# Side-chain swaps in a minibinder for a YCII-related protein

The target is a bacterial YCII-related domain-containing protein.

Target sequence: MPIATKYLFVVSMDVAKDKEALFNEVYDTEHVPLLKKVPGVHSVTRLKTEPAAFMLGGERKPLDGAGQASYVALYEIDSPDVLLSKEWAAAVEKGRWPTEVRPFTSNRRHVVRKVL

Starting minibinder sequence: GEELYREVKRLEELVKGEGPEARGYPKAILRVLKREKDPEAARRQIAFNAKTYIKESKGIEPSIRRSLERILELLQ

This is the structural model for those sequences.
């Protein structure tokens, strides 16, 4: 399915093992639905990093994910200004995310990429 | 124990001037102390929380860092 917007906000993180089930539950049932209601957020797709390999230069190259976070969320957004909106600021602080989940995440990275 | 609880309450006071993300850390610790029945799980969760704040904060306020380090010591 093609990316429908000119910008992609990419959020990646690890989570404490004891909190992984709660992390996925809250992300899927609260955090994503709330953020999808923000004007200018069109979709959110969550990903888990998967071990793999690929062929390059005639050699099998492993993809072990070293240094990469285990979880990634891709937000299709109209512009980077969406991330500065009052609606975004309010939505990101709602529910159980800020006090039950976010403090148990680590290796958090946030980047906006423009779709070419 | 009670000494750990006092230090977490001190941390809660120290982070009042910080943003909402930072203010969530002592609240998460207090929730673990109240709800986690397994002492080893509680220690792991609190240690993870405190270590993560120290490791991933840019320009951590020194008194906040010292409080987090004290919390880690008290978990021993």
């Amino acid at each position: 399915m093609p990316i429908a917007t000119k910008y992609l906000f990419v959020v990646s993180m690890d989570v404490a093992k004891d909190k992984e089930a709660l992390f996925n539950e809250v992300y899927d049932t609260e955090h994503v639905p709330l953020l999808k209601k923000v004007p200018g957020v069109h979709s959110v797709t969550r990903l888990k990093t998967e071990p793999a390999a690929f062929m390059l230069g005639g050699e099998r190259k492993p993809l072990d994910g070293a240094g990469q976070a285990s979880y990634v969320a891709l937000y299709e957004i109209d512009s980077p200004d969406v991330l500065l909106s009052k609606e975004w600021a309010a939505a990101v602080e709602k529910g159980r995310w800020p006090t039950e989940v976010r403090p148990f995440t680590s290796n958090r990275r946030h980047v906006v990429r423009k779709v070419l | 124990g009670e000494e750990l609880y006092r230090e977490v309450k001190r941390l809660e006071e120290l982070v009042k001037g910080e943003g909402p993300e930072a203010r969530g850390y002592p609240k998460a610790i207090l929730r673990v102390l109240k709800r986690e029945k397994d002492p080893e799980a509680a220690r792991r969760q609190i240690a993870f929380n405190a270590k993560t704040y120290i490791k991933e904060s840019k320009g951590i306020e020194p008194s906040i860092r010292r409080s987090l380090e004290r919390i880690l010591e008290l978990l021993q």

All the structures and binding outcomes here come from computation, and none has been measured.

## Helix 3 and the target's loops

The first design swaps the binder's glutamine 45 to tyrosine. Gln45 sits on helix 3 and rests against Asp18, in a loop of the target. Predicted affinity falls. The variant cannot be placed on the target with confidence, so its contacts are unknown, though the ring may be too bulky for this spot.

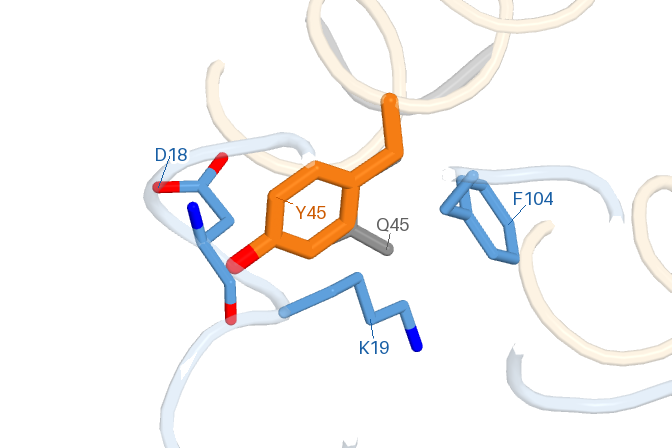
Glutamine 45 (gray) to tyrosine (orange), laid onto the earlier pose, with target Asp18, Lys19 and Phe104 in blue. In every panel, a dashed line is a polar contact in that particular model; a bond that most other predictions lack is treated as absent in the text.

Further along helix 3, Glu56 touches the target's Ser106 and hydrogen bonds to the backbone of its Asn107. Swapping glutamate 56 to asparagine is predicted to weaken binding. No reliable pose emerges, but a shorter side chain might not reach that backbone.

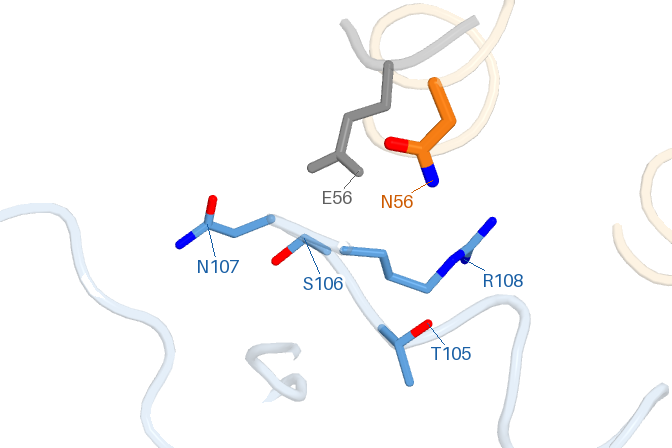
Glutamate 56 to asparagine, beside target Ser106 and Asn107.

The next design changes phenylalanine 48 to tyrosine, adding a hydroxyl to a binder ring that lies against target Ala16, Phe104 and Thr105. Predicted affinity falls below that of the start. The binding geometry is uncertain; perhaps this partly nonpolar site has no room or partner for a hydroxyl.

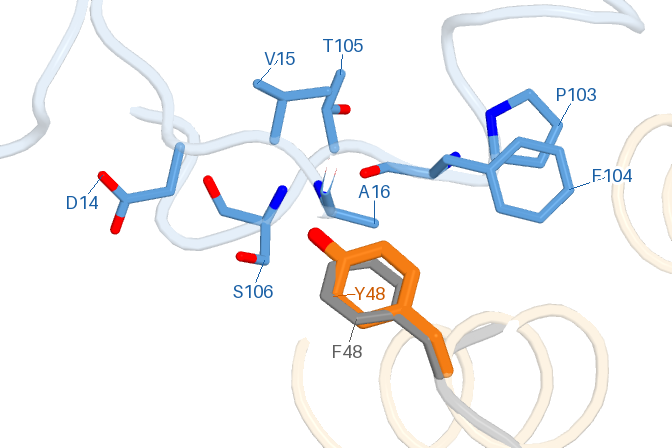
Phenylalanine 48 to tyrosine, overlaid on the earlier pose among target Ala16, Phe104 and Thr105.

## Helix 2 and the target's Pro103

On the binder's helix 2, Tyr25 leans on the target's Pro103. With tyrosine 25 to glutamate, predicted affinity falls. The complex is too uncertain to read, although a carboxylate would plausibly be a poor partner for a proline ring or its backbone carbonyl.

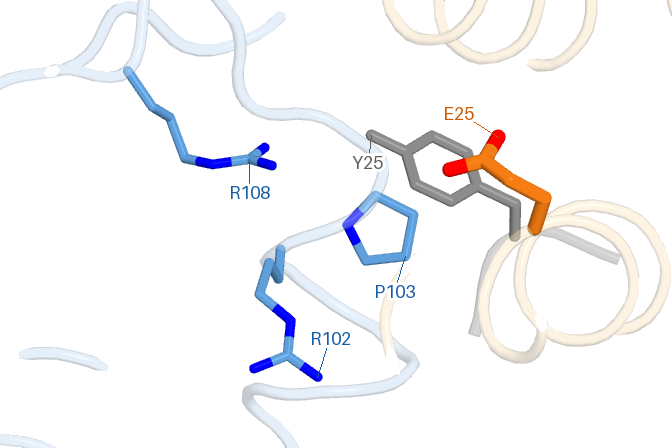
Tyrosine 25 to glutamate, laid onto the earlier pose near target Arg102, Pro103 and Arg108.

Tyrosine 25 to phenylalanine keeps the ring that meets target Pro103 and removes only the hydroxyl. This is also predicted to weaken binding. There is no dependable pose, but the result hints that a ring alone is not enough here.

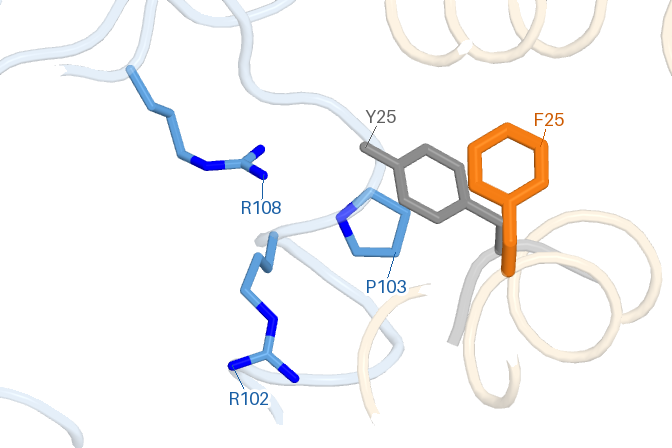
Tyrosine 25 to phenylalanine, overlaid on the earlier pose beside target Pro103.

Two helix 2 swaps come together next: alanine 28 to isoleucine and arginine 31 to asparagine. Ala28 nestles against target Pro103 and Phe104, while Arg31 forms a salt bridge with target Glu100. Predicted affinity falls, and the binder's placement is unclear. Crowding or a lost charge pair could be responsible, and the two cannot be separated.

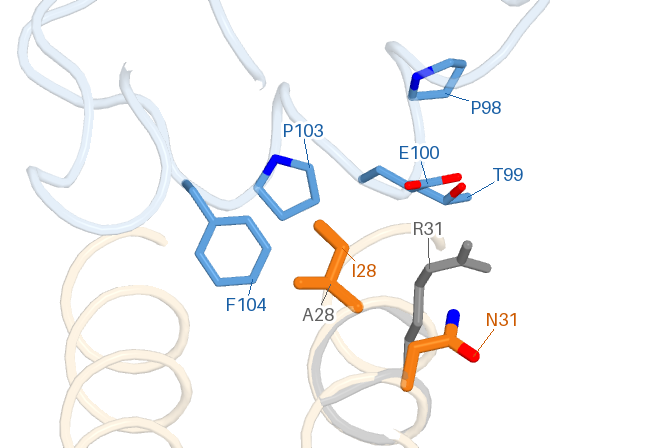
Alanine 28 to isoleucine and arginine 31 to asparagine, laid onto the earlier pose with target Glu100, Pro103 and Phe104.

## Around the target's Ser106

Glutamate 56 to histidine replaces the binder side chain that reaches target Ser106 and the Asn107 backbone. Binding is predicted to weaken, with no trustworthy pose. Taken with the asparagine result, this suggests that glutamate's reach and charge suit the site.

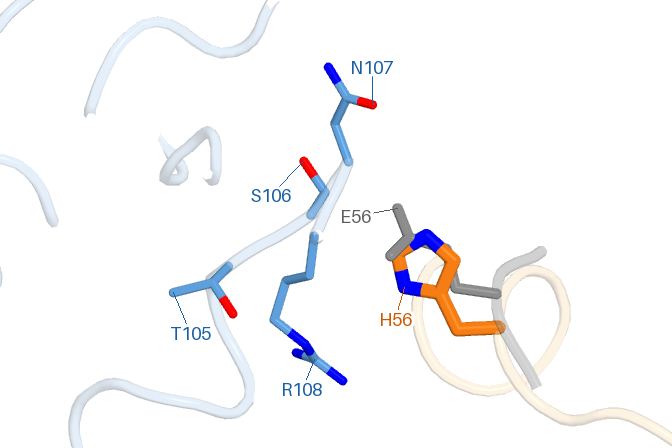
Glutamate 56 to histidine, beside target Ser106 and Asn107.

One helical turn away, the binder's Thr52 also touches target Ser106. Changing threonine 52 to glutamine makes predicted affinity fall. The new contacts are unresolved, but a longer side chain may fit less easily than compact threonine.

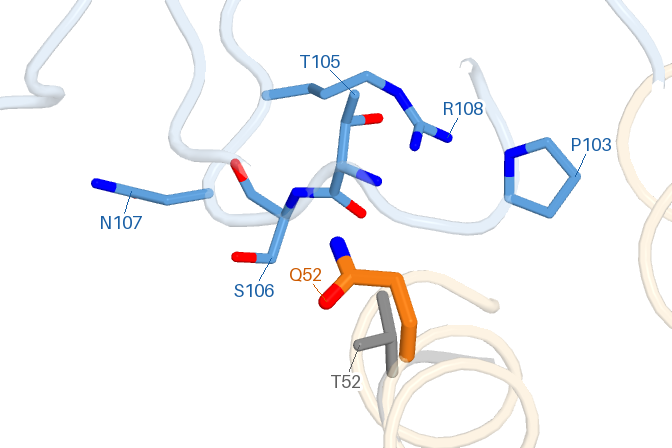
Threonine 52 to glutamine, overlaid on the earlier pose near target Thr105, Ser106 and Asn107.

## The target's Asp18, Glu100 and Pro103

Another design pairs arginine 31 to leucine with glutamine 45 to glutamate. The old residues meet the target's Glu100 and Asp18, respectively. Together the swaps are predicted to weaken binding. No clear pose results, and this design alone cannot assign the loss to either one.

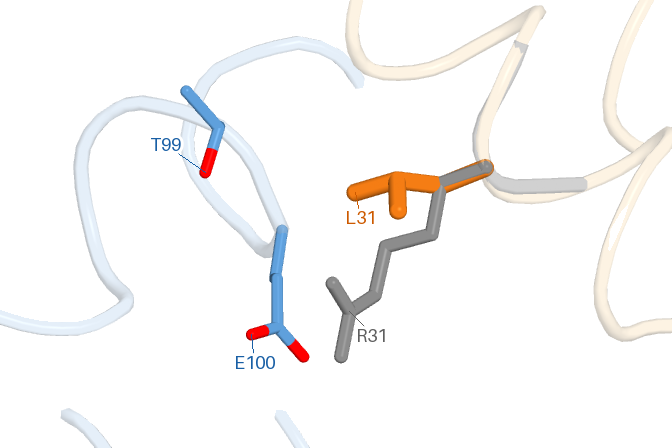
Arginine 31 to leucine, laid onto the earlier pose beside target Thr99 and Glu100.

Glutamine 45 to lysine puts a positive charge where the binder's neutral amide touches target Asp18. Predicted affinity falls. Without a settled pose there are no contacts to explain why, but an opposite charge nearby evidently does not guarantee a gain.

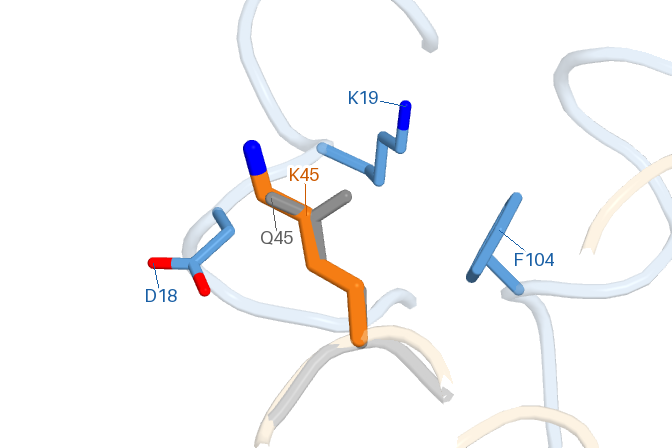
Glutamine 45 to lysine, overlaid on the earlier pose with target Asp18, Lys19 and Phe104.

Tyrosine 25 to glutamine trades the binder ring on target Pro103 for a flexible amide. The swap is predicted to weaken binding and leaves the docking in doubt. Glutamine may give up the ring's contact without supplying a useful replacement.

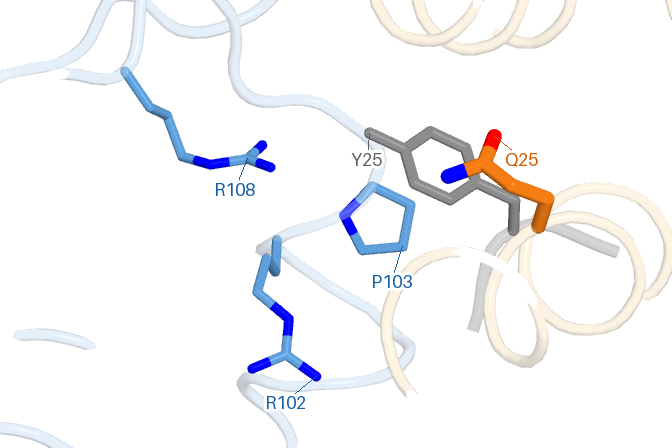
Tyrosine 25 to glutamine, laid onto the earlier pose near target Arg102 and Pro103.

Next, glutamine 45 to glutamate appears alone, again changing the binder's contact with target Asp18. Predicted affinity falls. The pose is unreliable, though repulsion between the two acids is plausible. Since tyrosine and lysine also fare worse, the site seems to prefer a modest, neutral amide.

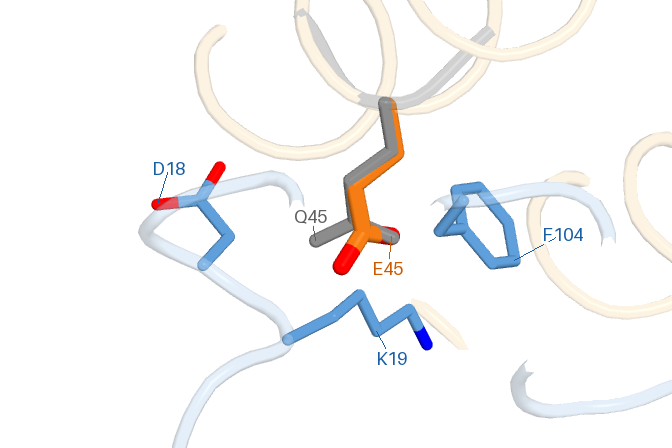
Glutamine 45 to glutamate, overlaid on the earlier pose beside target Asp18 and Lys19.

## Around the target's Phe104

The start is still the best design so far. Its Asn49, on helix 3, only grazes target Pro103 and Phe104. With asparagine 49 to leucine, predicted affinity rises sharply, and the swap is carried forward.

Leu49 settles against both target residues, probably because a nonpolar side chain covers their rings better than a polar amide can. Nearby, binder Gln45 gains contact with target Phe104. The binder's Glu21, Ala28 and Phe48 lose their contacts with target Arg102, Phe104 and Thr105, respectively, so a large predicted gain can come even as some contacts disappear.

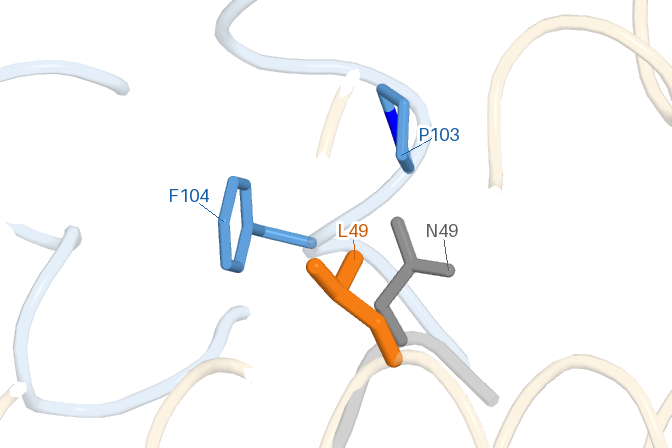
Asparagine 49 to leucine, with target Pro103 and Phe104.

In this new background, binder Phe48 lies against target Ala16 and Phe104. Swapping phenylalanine 48 to leucine is predicted to weaken binding greatly, so phenylalanine stays. Leu48 still reaches Ala16 but misses Phe104. Binder Gln45 also slips off target Asp18, while binder Glu21 regains target Arg102. The phenyl ring probably has the size and shape to span both target loops.

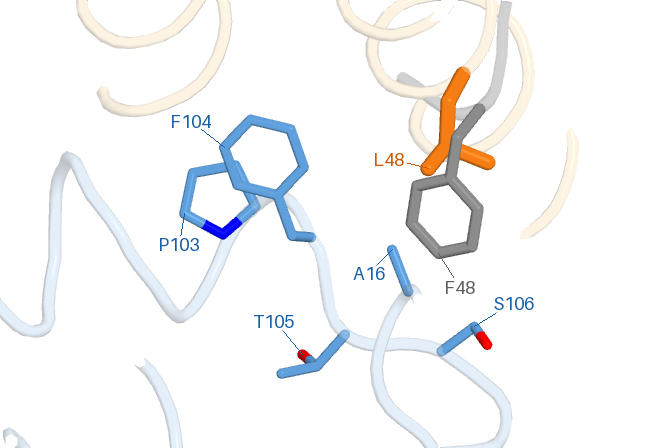
Phenylalanine 48 to leucine, among target Ala16, Pro103 and Phe104.

## The charged edges of the site

Arginine 31 to leucine now comes on its own. In the best design so far, Arg31 rests against Glu100, in a helix of the target. Predicted affinity rises, and Leu31 is kept alongside Leu49.

The leucine itself only brushes target Thr99 and Glu100. However, binder Arg35 now forms a salt bridge with Glu100, and binder Gln45 gains a hydrogen bond to target Asp18. The benefit may therefore be indirect, with a better-placed arginine taking over the acid.

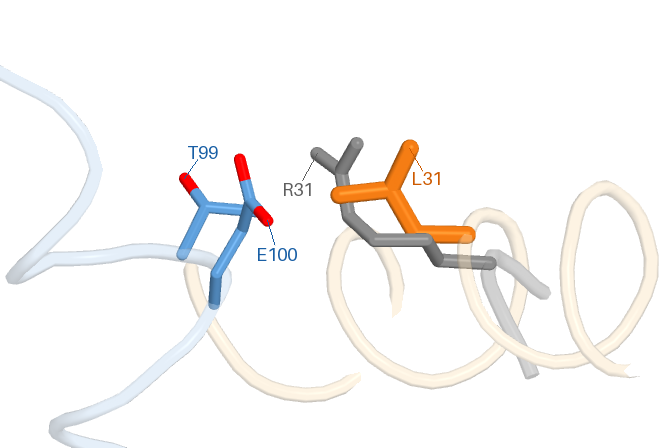
Arginine 31 to leucine, beside target Thr99 and Glu100.

On helix 3, the binder's Arg44 lies along target Asp18 and forms a salt bridge with it. Predicted affinity falls with arginine 44 to histidine, and the swap is dropped. His44 scarcely reaches Asp18, and binder Gln45 loses its packing there too. Histidine, shorter and mostly uncharged, likely cannot sustain the charge pair.

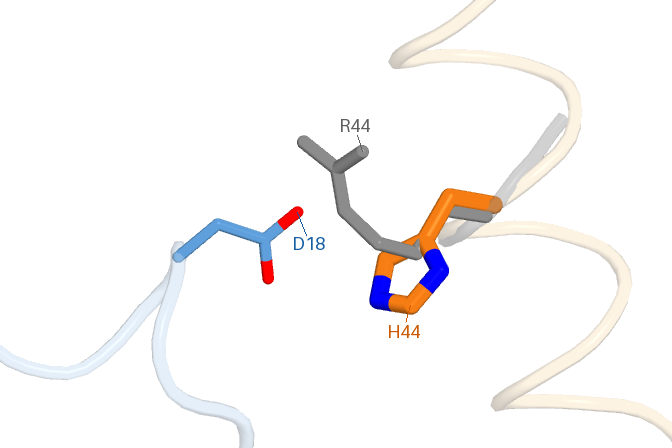
Arginine 44 to histidine, with target Asp18.

Glutamate 21 to aspartate shortens the helix 2 side chain that forms a salt bridge with target Arg108. This is predicted to weaken binding, leaving the best design so far unchanged. Asp21 keeps the bridge, but the hydrogen bond from binder Gln45 to target Asp18 disappears. That loss may matter; the local contacts do not explain the result.

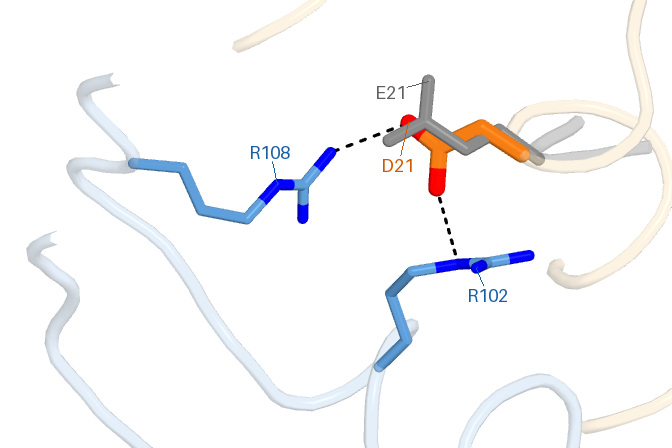
Glutamate 21 to aspartate, near target Arg102 and Arg108.

Another design combines glutamate 21 to aspartate with tyrosine 25 to arginine. In the best design so far, Glu21 pairs with target Arg108 and Tyr25 leans on target Pro103. Predicted affinity rises, and both swaps are kept.

Asp21 holds the salt bridge, and Arg25 hydrogen bonds to the backbone of target Pro103, although binder Gln45 again loses its hydrogen bond to target Asp18. Because aspartate alone fares worse, the gain points to Arg25, at least beside Asp21. Its long side chain may bring a hydrogen bond donor to a carbonyl that glutamine reaches less easily, while glutamate and phenylalanine offer no such donor. Those swaps were made in the starting design, however, so the comparison is imperfect.

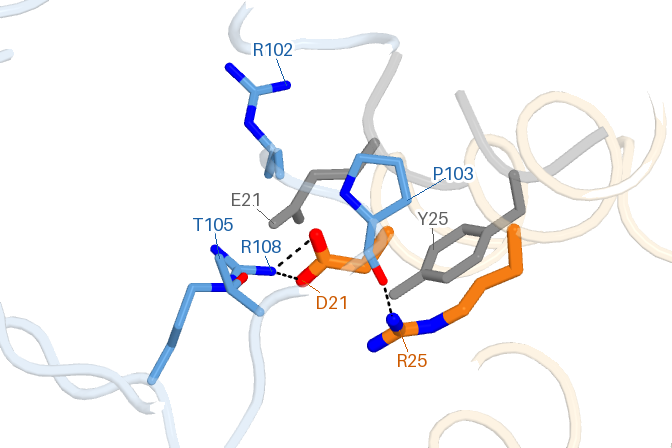
Glutamate 21 to aspartate and tyrosine 25 to arginine, with target Arg102, Pro103, Thr105 and Arg108.

## The whole interface

The best design overall carries Asp21, Arg25, Leu31 and Leu49. Its predicted affinity is far above that of the start, and its interface is modelled with confidence.

Final sequence: GEELYREVKRLEELVKGEGPDARGRPKAILLVLKREKDPEAARRQIAFLAKTYIKESKGIEPSIRRSLERILELLQ

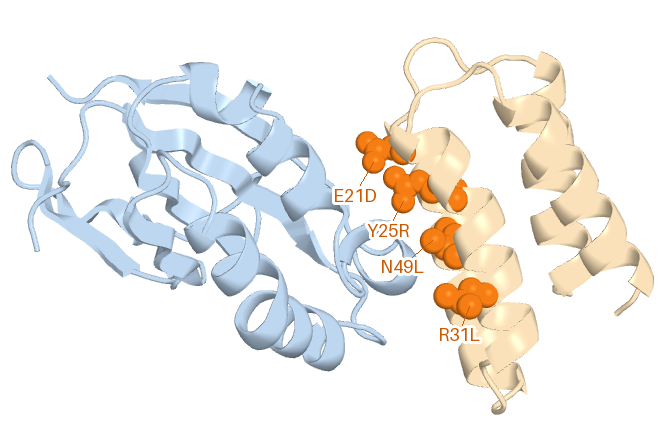
The final complex, with the target in pale blue, the binder in pale orange and the side chains that differ from the start as orange spheres.

## What this target wants from a binder

The predictions favor a nonpolar center on the binder's helix 3: Phe48 across target Ala16 and Phe104, and Leu49 over target Pro103 and Phe104. These positions produce the largest changes in predicted affinity. Small Ala28 also meets target Pro103, though it is never varied alone.

Around that center, they favor polar side chains with suitable reach. The binder's Arg44, Arg35 and Asp21 pair with the target's Asp18, Glu100 and Arg108, respectively. Binder Arg25 and Glu56 hydrogen bond to the target backbone at Pro103 and Asn107. Neutral glutamine is preferred at binder position 45, threonine at 52, and leucine at 31, where it may leave target Glu100 free for Arg35.

On the binder, the predictions argue against leucine or tyrosine at 48, asparagine at 49, a charge or a bulky ring at 45, histidine at 44, and asparagine or histidine at 56. They also disfavor glutamate, glutamine and phenylalanine at 25, and support aspartate at 21 only in the company of Arg25.